# Shaping an antibody against a phage head-tail joining protein

The target is a phage head-tail joining protein from Pseudonocardiaceae, or possibly one domain of it.

Target sequence: MWWVVVEEQRGGGEARTWSVTETKPAGGDREHADEVARRLAFGHRPVHPASVEERKVLRVGEGYLVIATGRTGSGHFRVTLGETVAEPA

The binder is an antibody Fv with this starting sequence: VH: QVQLVQSGAEVKKPGSSVKVSCKASGYTFSNSGLHWVRQAPGQGLEWIGWIYPGAGVTEYNEKFKGKATITADESTNTAYMELSSLRSEDTAVYYCARNLGQSRLEYWGQGTLVTVSS VL: DIQMTQSPSTLSASVGDRVTITCRSSQSVTDYDGINRLEWYQQKPGKAPKLLIYKASSLQSGVPARFSGSGSGTEFTLTISSLQPDDFATYYCFQGYKYPDTFGQGTKVEVK

Predicted starting complex, target first:
């Protein structure tokens, strides 16, 4: 079972934390999971910055690093693929 | 100056398809999302989906999946929306609209009336 | 999906009146930074919509100062402080926080 995960900063000011903000099941097909990840890299609306003016999408390993630049600052988020690890019998 | 110029009105029969164009000028076409919005006669606005032309990435309102197909041609700075298997309830004005970054729709095309008559 | 509900659906007013339109969302449209992902659009018959307000309260360039927006979370207000002849139109709220993007059903402001 494949999952697509978004990690980014959440919260405001001093309370900002690096968090998982989306988890999407993508089934057993790795090629479909890659497509979901690519859609999120371009379509996910990040918490920071509040107003995105430019988006730089970088392939990093099997996922994406997205650098989003706004009027007064920048932020980034990561889109990663994960496969469910079965529990030991 | 930013302009979005849409193709002319269409009259179609049920079961056919139509492809509406939206030609962009005055900005780098691949730099922002281009949205499609419809308005049925006497009704409100309804978001169909968008495309990021530089990467060919699309997002659709689930209601329009299988009905609408959004594409773009960077060589002509033109976005397209094709509506398939037309029915009378598809009669509407269809708008394209541009944003920079998130969903702030700053510039709109003039609209294209698609009439589906039996 | 986030549903957007406007009130009233129709509003009769005279030039010079103060006009208030409300928009309620079925879920919060305030992001983690406290930014309201809510916009207001104006549309006249036969014309494309025009952006008036973004982030609930920020005035788009070229929009007259008599327009203002307020609210947060699930409840928002568009105010026209002194209605002008050019302001008779239909107004829509819009959320672009979560897919699918959605509009309110519209509020028609017409001559009393």
């Amino acid at each position: 079972m494949w999952w697509v995960v978004v990690e980014e900063q959440r919260g405001g000011g001093e309370a900002r934390t690096w968090s998982v903000t989306e988890t999407k099941p993508a089934g057993g097909d790795r090629e479909h999971a890659d497509e979901v990840a690519r859609r999120l890299a371009f379509g996910h609306r990040p918490v920071h910055p509040a107003s995105v003016e430019e988006r730089k999408v970088l392939r990093v390993g099997e996922g994406y690093l997205v650098i989003a630049t706004g009027r007064t600052g920048s932020g980034h988020f990561r889109v990663t693929l994960g496969e469910t690890v079965a529990e030991p019998a | 100056q930013v302009q979005l110029v849409q193709s002319g009105a269409e009259v179609k029969k049920p079961g056919s398809s139509v492809k509406v164009s939206c030609k962009a000028s005055g900005y780098t076409f691949s730099n922002s999302g281009l949205h499609w919005v419809r308005q049925a006669p006497g009704q409100g606005l309804e978001w169909i989906g968008w495309i990021y032309p530089g990467a060919g990435v699309t997002e659709y309102n689930e209601k329009f999946k299988g009905k609408a197909t959004i594409t773009a041609d960077e060589s002509t700075n033109t976005a397209y929306m094709e509506l398939s298997s037309l029915r009378s309830e598809d009669t509407a004005v269809y708008y394209c609209a541009r944003n920079l970054g998130q969903s702030r729709l700053e510039y709109w095309g003039q609209g294209t009336l698609v009439t589906v008559s039996s | 999906d986030i549903q957007m509900t406007q009130s009233p659906s129709t509003l009769s007013a005279s030039v010079g009146d103060r006009v208030t339109i409300t928009c309620r969302s079925s879920q919060s449209v305030t992001d983690y930074d406290g930014i309201n992902r809510l916009e207001w659009y104006q549309q006249k018959p036969g014309k494309a919509p025009k952006l008036l307000i973004y982030k609930a309260s920020s005035l788009q360039s070229g929009v007259p100062a008599r327009f203002s927006g307020s609210g947060s979370g699930t409840e928002f207000t568009l105010t026209i402080s002194s209605l002008q002849p050019d302001d008779f139109a239909t107004y829509y709220c819009f959320q672009g926080y979560k897919y699918p993007d959605t509009f309110g059903q519209g509020t028609k402001v017409e001559v009393k």

The target site spans a helical stretch around Phe42, strand residues Glu53 to Lys56, and loops carrying Arg45, Val52 and Arg71.

Binder residues are marked HC (heavy chain) or LC (light chain) and numbered sequentially along each chain. Each step mutates the template, meaning the best design so far. All structures and binding effects here are predicted by computation, not measured.

## 1. HC position 57

Is alanine in place of HC Val57 predicted to be better, worse or a tie?

Worse. The mutation trims a branched hydrophobic side chain in CDR-H2. Neither the starting design nor this variant can be placed reliably on the target, so contacts cannot explain the result.

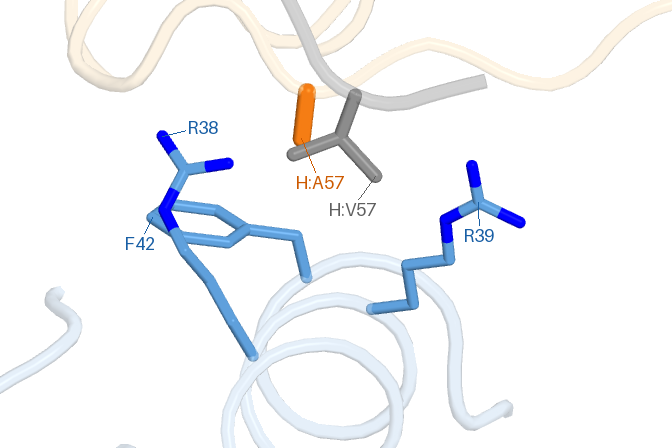
Alanine in place of HC Val57, with the old side chain gray, the new one orange, and target Arg38, Arg39 and Phe42 blue. Throughout, dashed lines are the polar contacts of just the one model drawn; a bond that most other predictions lack is treated as absent in the text.

## 2. HC position 102 and LC position 96

Is predicted binding lower or higher with isoleucine in place of HC Gln102 and glutamine in place of LC Gly96?

Lower. CDR-H3 loses a polar amide and CDR-L3 a flexible glycine, but the binding geometry is too uncertain to blame either.

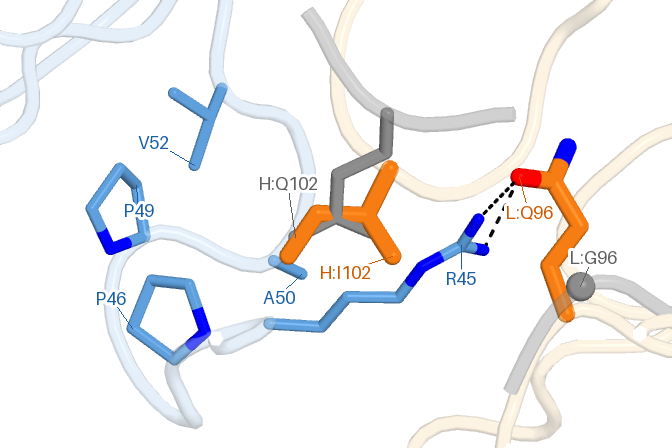
HC Ile102 and LC Gln96 with target Arg45, Pro46, Ala50 and Val52.

## 3. LC positions 32 and 99

What is expected from tryptophan in place of LC Tyr32 and glutamate in place of LC Tyr99?

Probably diminished binding. One aromatic side chain grows in CDR-L1, while another gives way to an acid in CDR-L3. No dependable contacts show why this hurts.

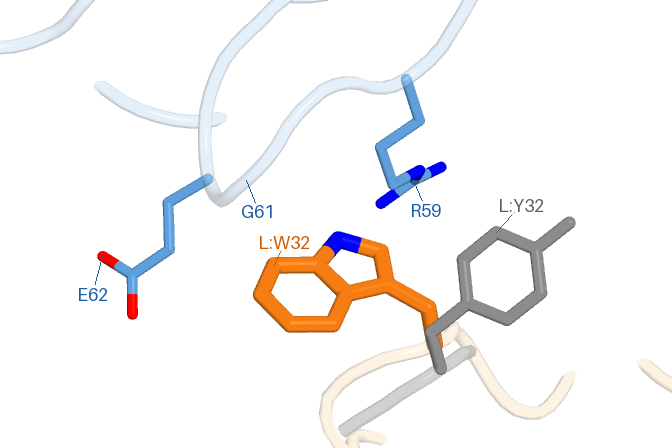
LC Trp32 with target Arg59, Gly61 and Glu62, the template overlaid on the new pose.

## 4. LC positions 31 and 101

How does the prediction rate serine in place of LC Asp31 with glutamate in place of LC Asp101?

Worse. CDR-L1 loses a charge and a CDR-L3 acid lengthens. How the binder sits remains unresolved.

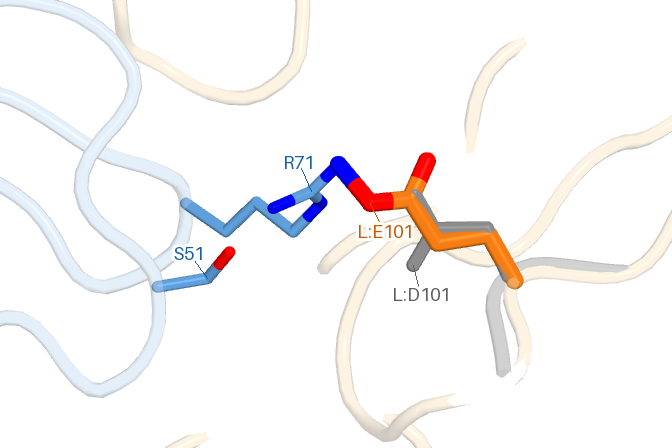
LC Glu101 with target Ser51 and Arg71, the template overlaid on the new pose.

## 5. HC position 52 and LC position 33

Does modelled binding fall or rise with phenylalanine in place of HC Tyr52 and asparagine in place of LC Asp33?

It falls. Both mutations roughly preserve shape, removing a hydroxyl from CDR-H2 and a charge from CDR-L1. Either group might matter, though no trustworthy pose confirms it.

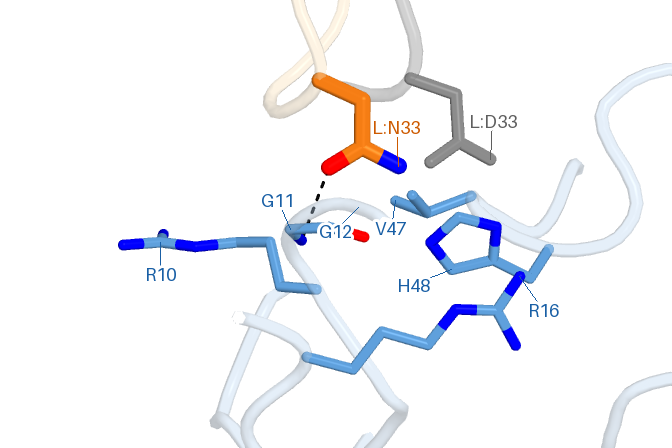
LC Asn33 with target Arg10, Gly11, Val47 and His48.

## 6. HC position 57 and LC position 37

What should we expect from tyrosine in place of HC Val57 and threonine in place of LC Arg37?

Probably weaker binding. CDR-H2 gains a bulky ring and CDR-L1 loses a long, basic side chain. Without a settled pose, the cause stays open.

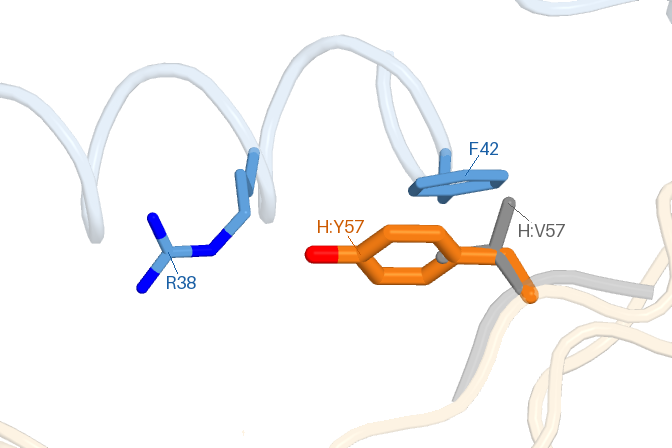
HC Tyr57 with target Arg38 and Phe42, the template overlaid on the new pose.

## 7. HC positions 100 and 102

Are phenylalanine in place of HC Leu100 and serine in place of HC Gln102 together computed as better, worse or tied?

Worse, so the starting design remains the template. One CDR-H3 side chain grows and another shrinks, again with no reliable contacts to interpret.

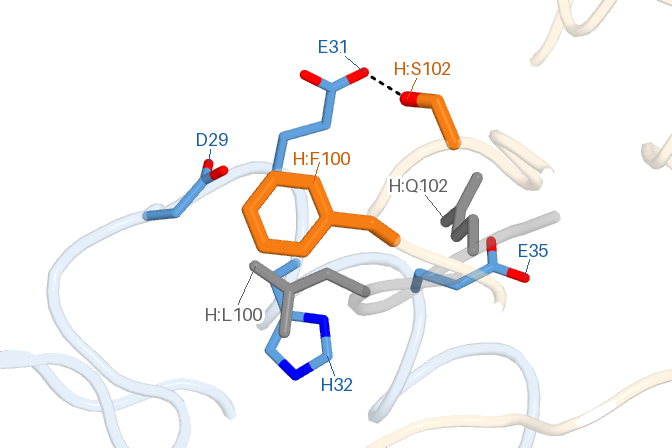
HC Phe100 and Ser102 with target Asp29, Glu31, His32 and Glu35, the template overlaid on the new pose.

## 8. HC positions 102 and 105

Is predicted binding lower or higher with glutamate in place of HC Gln102 and aspartate in place of HC Leu105?

Far higher, and this becomes the template. A well-defined pose now appears. HC Glu102 forms salt bridges with target Arg45 and Arg55, rests against Val52 and hydrogen-bonds to its backbone, while its own backbone bonds to target Ser51. HC Asp105 forms a salt bridge with target Arg71 and a hydrogen bond with Ser51, although it also presses against the similarly charged Glu53.

Acids in CDR-H3 plausibly complement this arginine-rich surface, but the step does not separate their contributions.

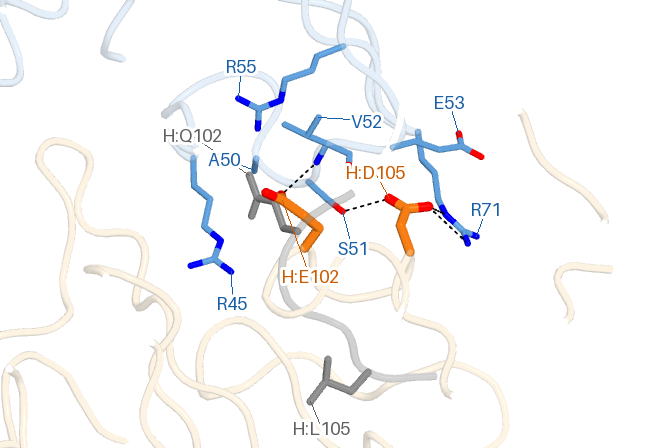
HC Glu102 and Asp105 with target Arg45, Ser51, Val52, Glu53, Arg55 and Arg71.

## 9. HC position 33

What is the expected outcome of asparagine in place of HC Gly33?

Probably improved binding, and the mutation is kept. Glycine makes no lasting contact from this CDR-H1 position, whereas asparagine hydrogen-bonds to the backbone of target Phe42. This hold on the helix seems to outweigh the loss of the bonds from HC Glu102 and Asp105 to target Ser51.

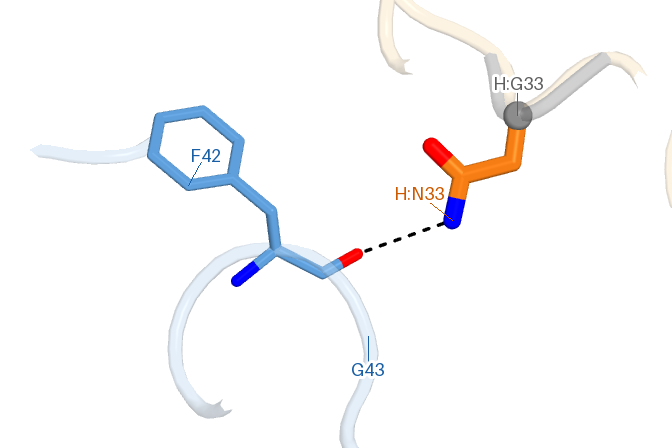
HC Asn33 with target Phe42 and Gly43.

## 10. HC position 102

Is glutamine in place of HC Glu102 predicted to be better, worse or a tie?

A tie, so glutamate stays. Glutamine gives up the salt bridge to target Arg45 but still lies against Arg45 and Val52, keeps the Val52 backbone bond and regains the Ser51 bond. HC Arg98 and Asn99 add bonds to the target backbone. The charge here appears dispensable in this template, perhaps because hydrogen bonds compensate.

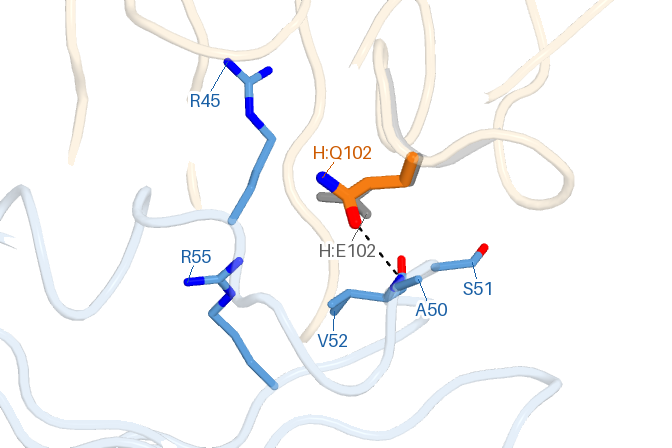
HC Gln102 with target Arg45, Ser51, Val52 and Arg55.

## 11. HC positions 55 and 98

Is computed binding lower or higher with glycine in place of HC Ala55 and alanine in place of HC Arg98?

Lower. HC Ala55 sits against target Phe42, whereas glycine only grazes target Arg38. Shortening HC Arg98 removes its faint contact with target Glu53. Lost hydrophobic packing may be the cost, despite a new contact between HC Thr28 and target Glu54, but either mutation could be responsible.

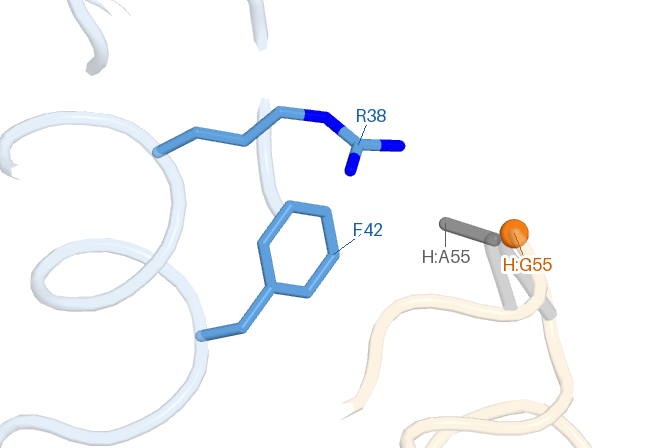
HC Gly55 with target Arg38 and Phe42.

## 12. HC position 102 and LC position 98

What is expected from glutamine in place of HC Glu102 and arginine in place of LC Lys98?

Probably unchanged binding, and the template stands. Glutamine again loses the salt bridge to target Arg45 while holding Val52 and bonding to Ser51. In CDR-L3, arginine preserves lysine's salt bridge to target Glu22, suggesting that either base serves.

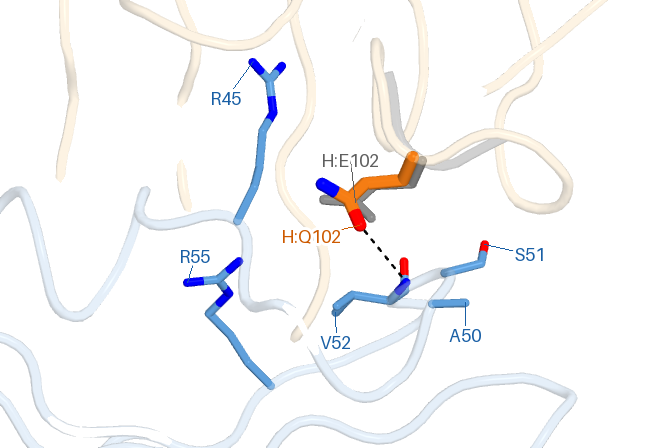
HC Gln102 with target Arg45, Ala50, Ser51 and Val52.

## 13. HC position 105 and LC position 55

How does the prediction rate tyrosine in place of HC Asp105 with glutamine in place of LC Lys55?

Worse. Aspartate pairs with target Arg71, while tyrosine finds no stable partner. In CDR-L2, lysine lies against target Ala50 and bonds to its backbone, but glutamine scarcely reaches it. HC Leu100 and Glu102 also lose their bonds to target Arg45. HC Glu106 picks up target Arg71, apparently too little to offset these losses.

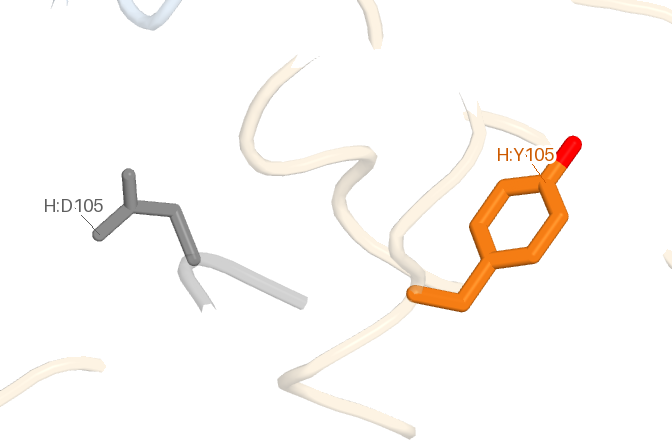
HC Tyr105, with the template overlaid on the new pose and no target residue near enough to draw.

## 14. HC position 98

Does modelled binding fall or rise with lysine in place of HC Arg98?

Neither; it is essentially the same, and arginine stays. Both bases merely brush target Glu53, which may explain the tolerance. New contacts from HC Asp105 to target Ser51 and Val52, and from HC Tyr107 to target Arg71, bring no clear benefit.

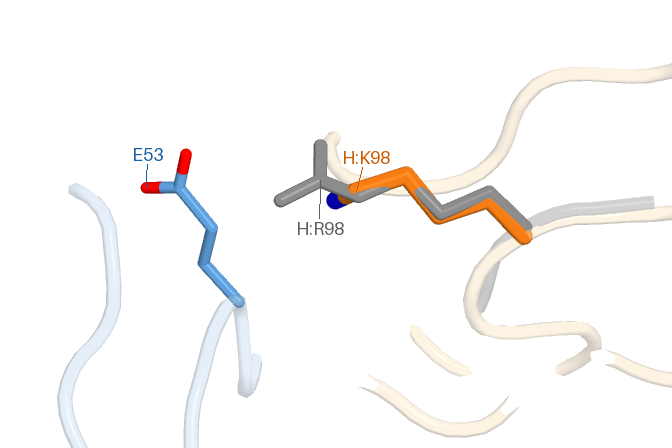
HC Lys98 with target Glu53.

## 15. HC position 105 and LC position 99

What should we expect from isoleucine in place of HC Asp105 and arginine in place of LC Tyr99?

Probably unchanged binding, so neither is kept. Isoleucine nestles against target Ser51, Val52, Glu53 and Arg71. That packing, plus relief from repulsion with Glu53, may replace aspartate's salt bridge. LC Arg99 retains tyrosine's bond to the backbone of target Gly43, but loses its packing and brings positive charge near target Arg45. Opposing effects could be cancelling.

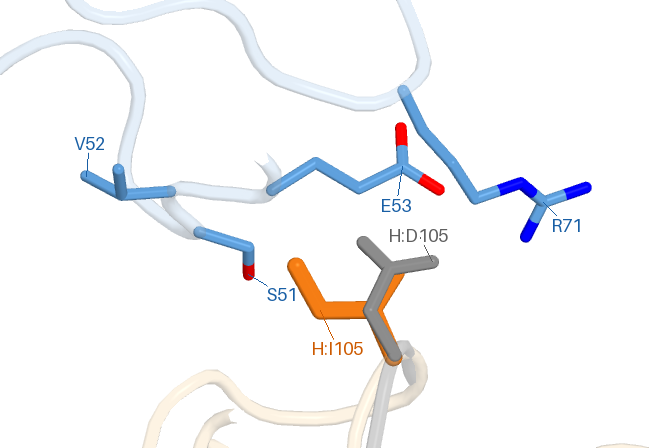
HC Ile105 with target Ser51, Val52, Glu53 and Arg71.

## 16. HC position 55 and LC position 33

Are leucine in place of HC Ala55 and serine in place of LC Asp33 together computed as better, worse or tied?

Worse. Leucine maintains alanine's contact with target Phe42. Serine still touches target Arg10 but lacks aspartate's salt bridge to it, its bond to the Gly11 backbone and its contact with Val47. This fits step 5, which also removes that acid, although neither step isolates it and CDR-H3 contacts shift here too.

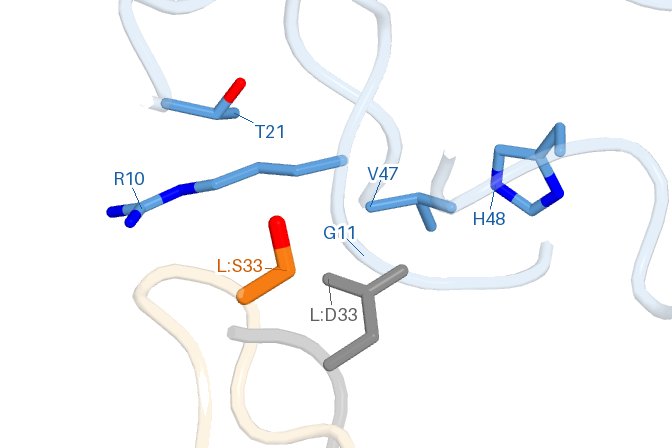
LC Ser33 with target Arg10, Gly11, Val47 and His48.

## 17. HC position 59 and LC position 31

Is predicted binding lower or higher with aspartate in place of HC Glu59 and asparagine in place of LC Asp31?

Higher, and both enter the template. The shorter CDR-H2 acid settles against target Arg39, which glutamate only skims. LC position 31 stays in marginal contact with target Val47. Elsewhere, HC Arg98 gains a salt bridge with target Glu53, and the HC Arg104 backbone bonds to target Arg71, while LC Arg37 loses its bond to target Pro46 and approaches the like-charged Arg45. The gain may be partly indirect, and cannot be assigned to either mutation.

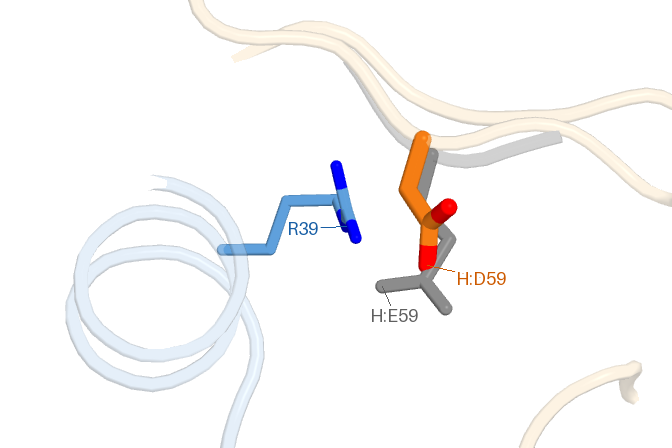
HC Asp59 with target Arg39.

## Which design comes out best?

The design from step 17 does, with far better predicted binding than the start. It carries HC Asn33, Asp59, Glu102 and Asp105, plus LC Asn31.

Final sequence: VH: QVQLVQSGAEVKKPGSSVKVSCKASGYTFSNSNLHWVRQAPGQGLEWIGWIYPGAGVTDYNEKFKGKATITADESTNTAYMELSSLRSEDTAVYYCARNLGESRDEYWGQGTLVTVSS VL: DIQMTQSPSTLSASVGDRVTITCRSSQSVTNYDGINRLEWYQQKPGKAPKLLIYKASSLQSGVPARFSGSGSGTEFTLTISSLQPDDFATYYCFQGYKYPDTFGQGTKVEVK

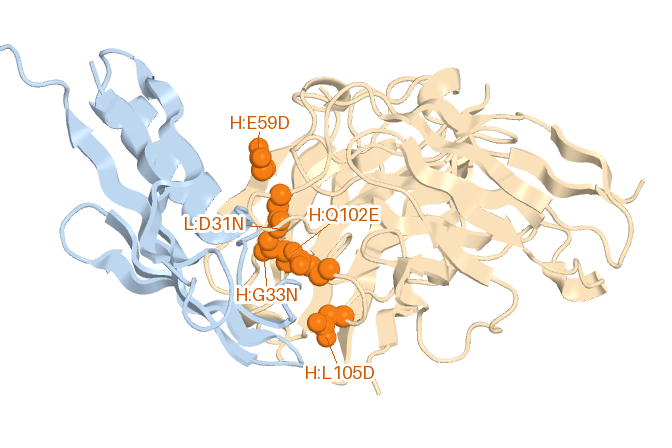
The final complex, with the target pale blue, the binder pale orange and mutated side chains as orange spheres.

## What does this target want from a binder?

The predictions favor a CDR-H3 that engages target Val52, Glu53 and the nearby arginines. Acids at HC 102 and 105 together give the largest gain, yet neither charge appears essential: glutamine ties at 102, as does isoleucine at 105 alongside LC Arg99. Either arginine or lysine suits HC 98.

At the target helix, they favor a hydrogen-bonding asparagine at HC 33, with HC Trp50, Tyr52, Ala55 and Val57 providing hydrophobic surface around target Phe42. The short acid at HC 59 is favored together with neutral asparagine at LC 31. On the light chain, Asp33 meets target Arg10, while LC Tyr99 and Asp101 offer target Arg45 a ring and a counter-charge.

The predictions argue against shrinking HC Val57 to alanine. Less directly, from paired mutations, they discourage neutralizing LC Asp33, trimming HC Ala55 and Arg98 together, or combining tyrosine at HC 105 with the loss of LC Lys55.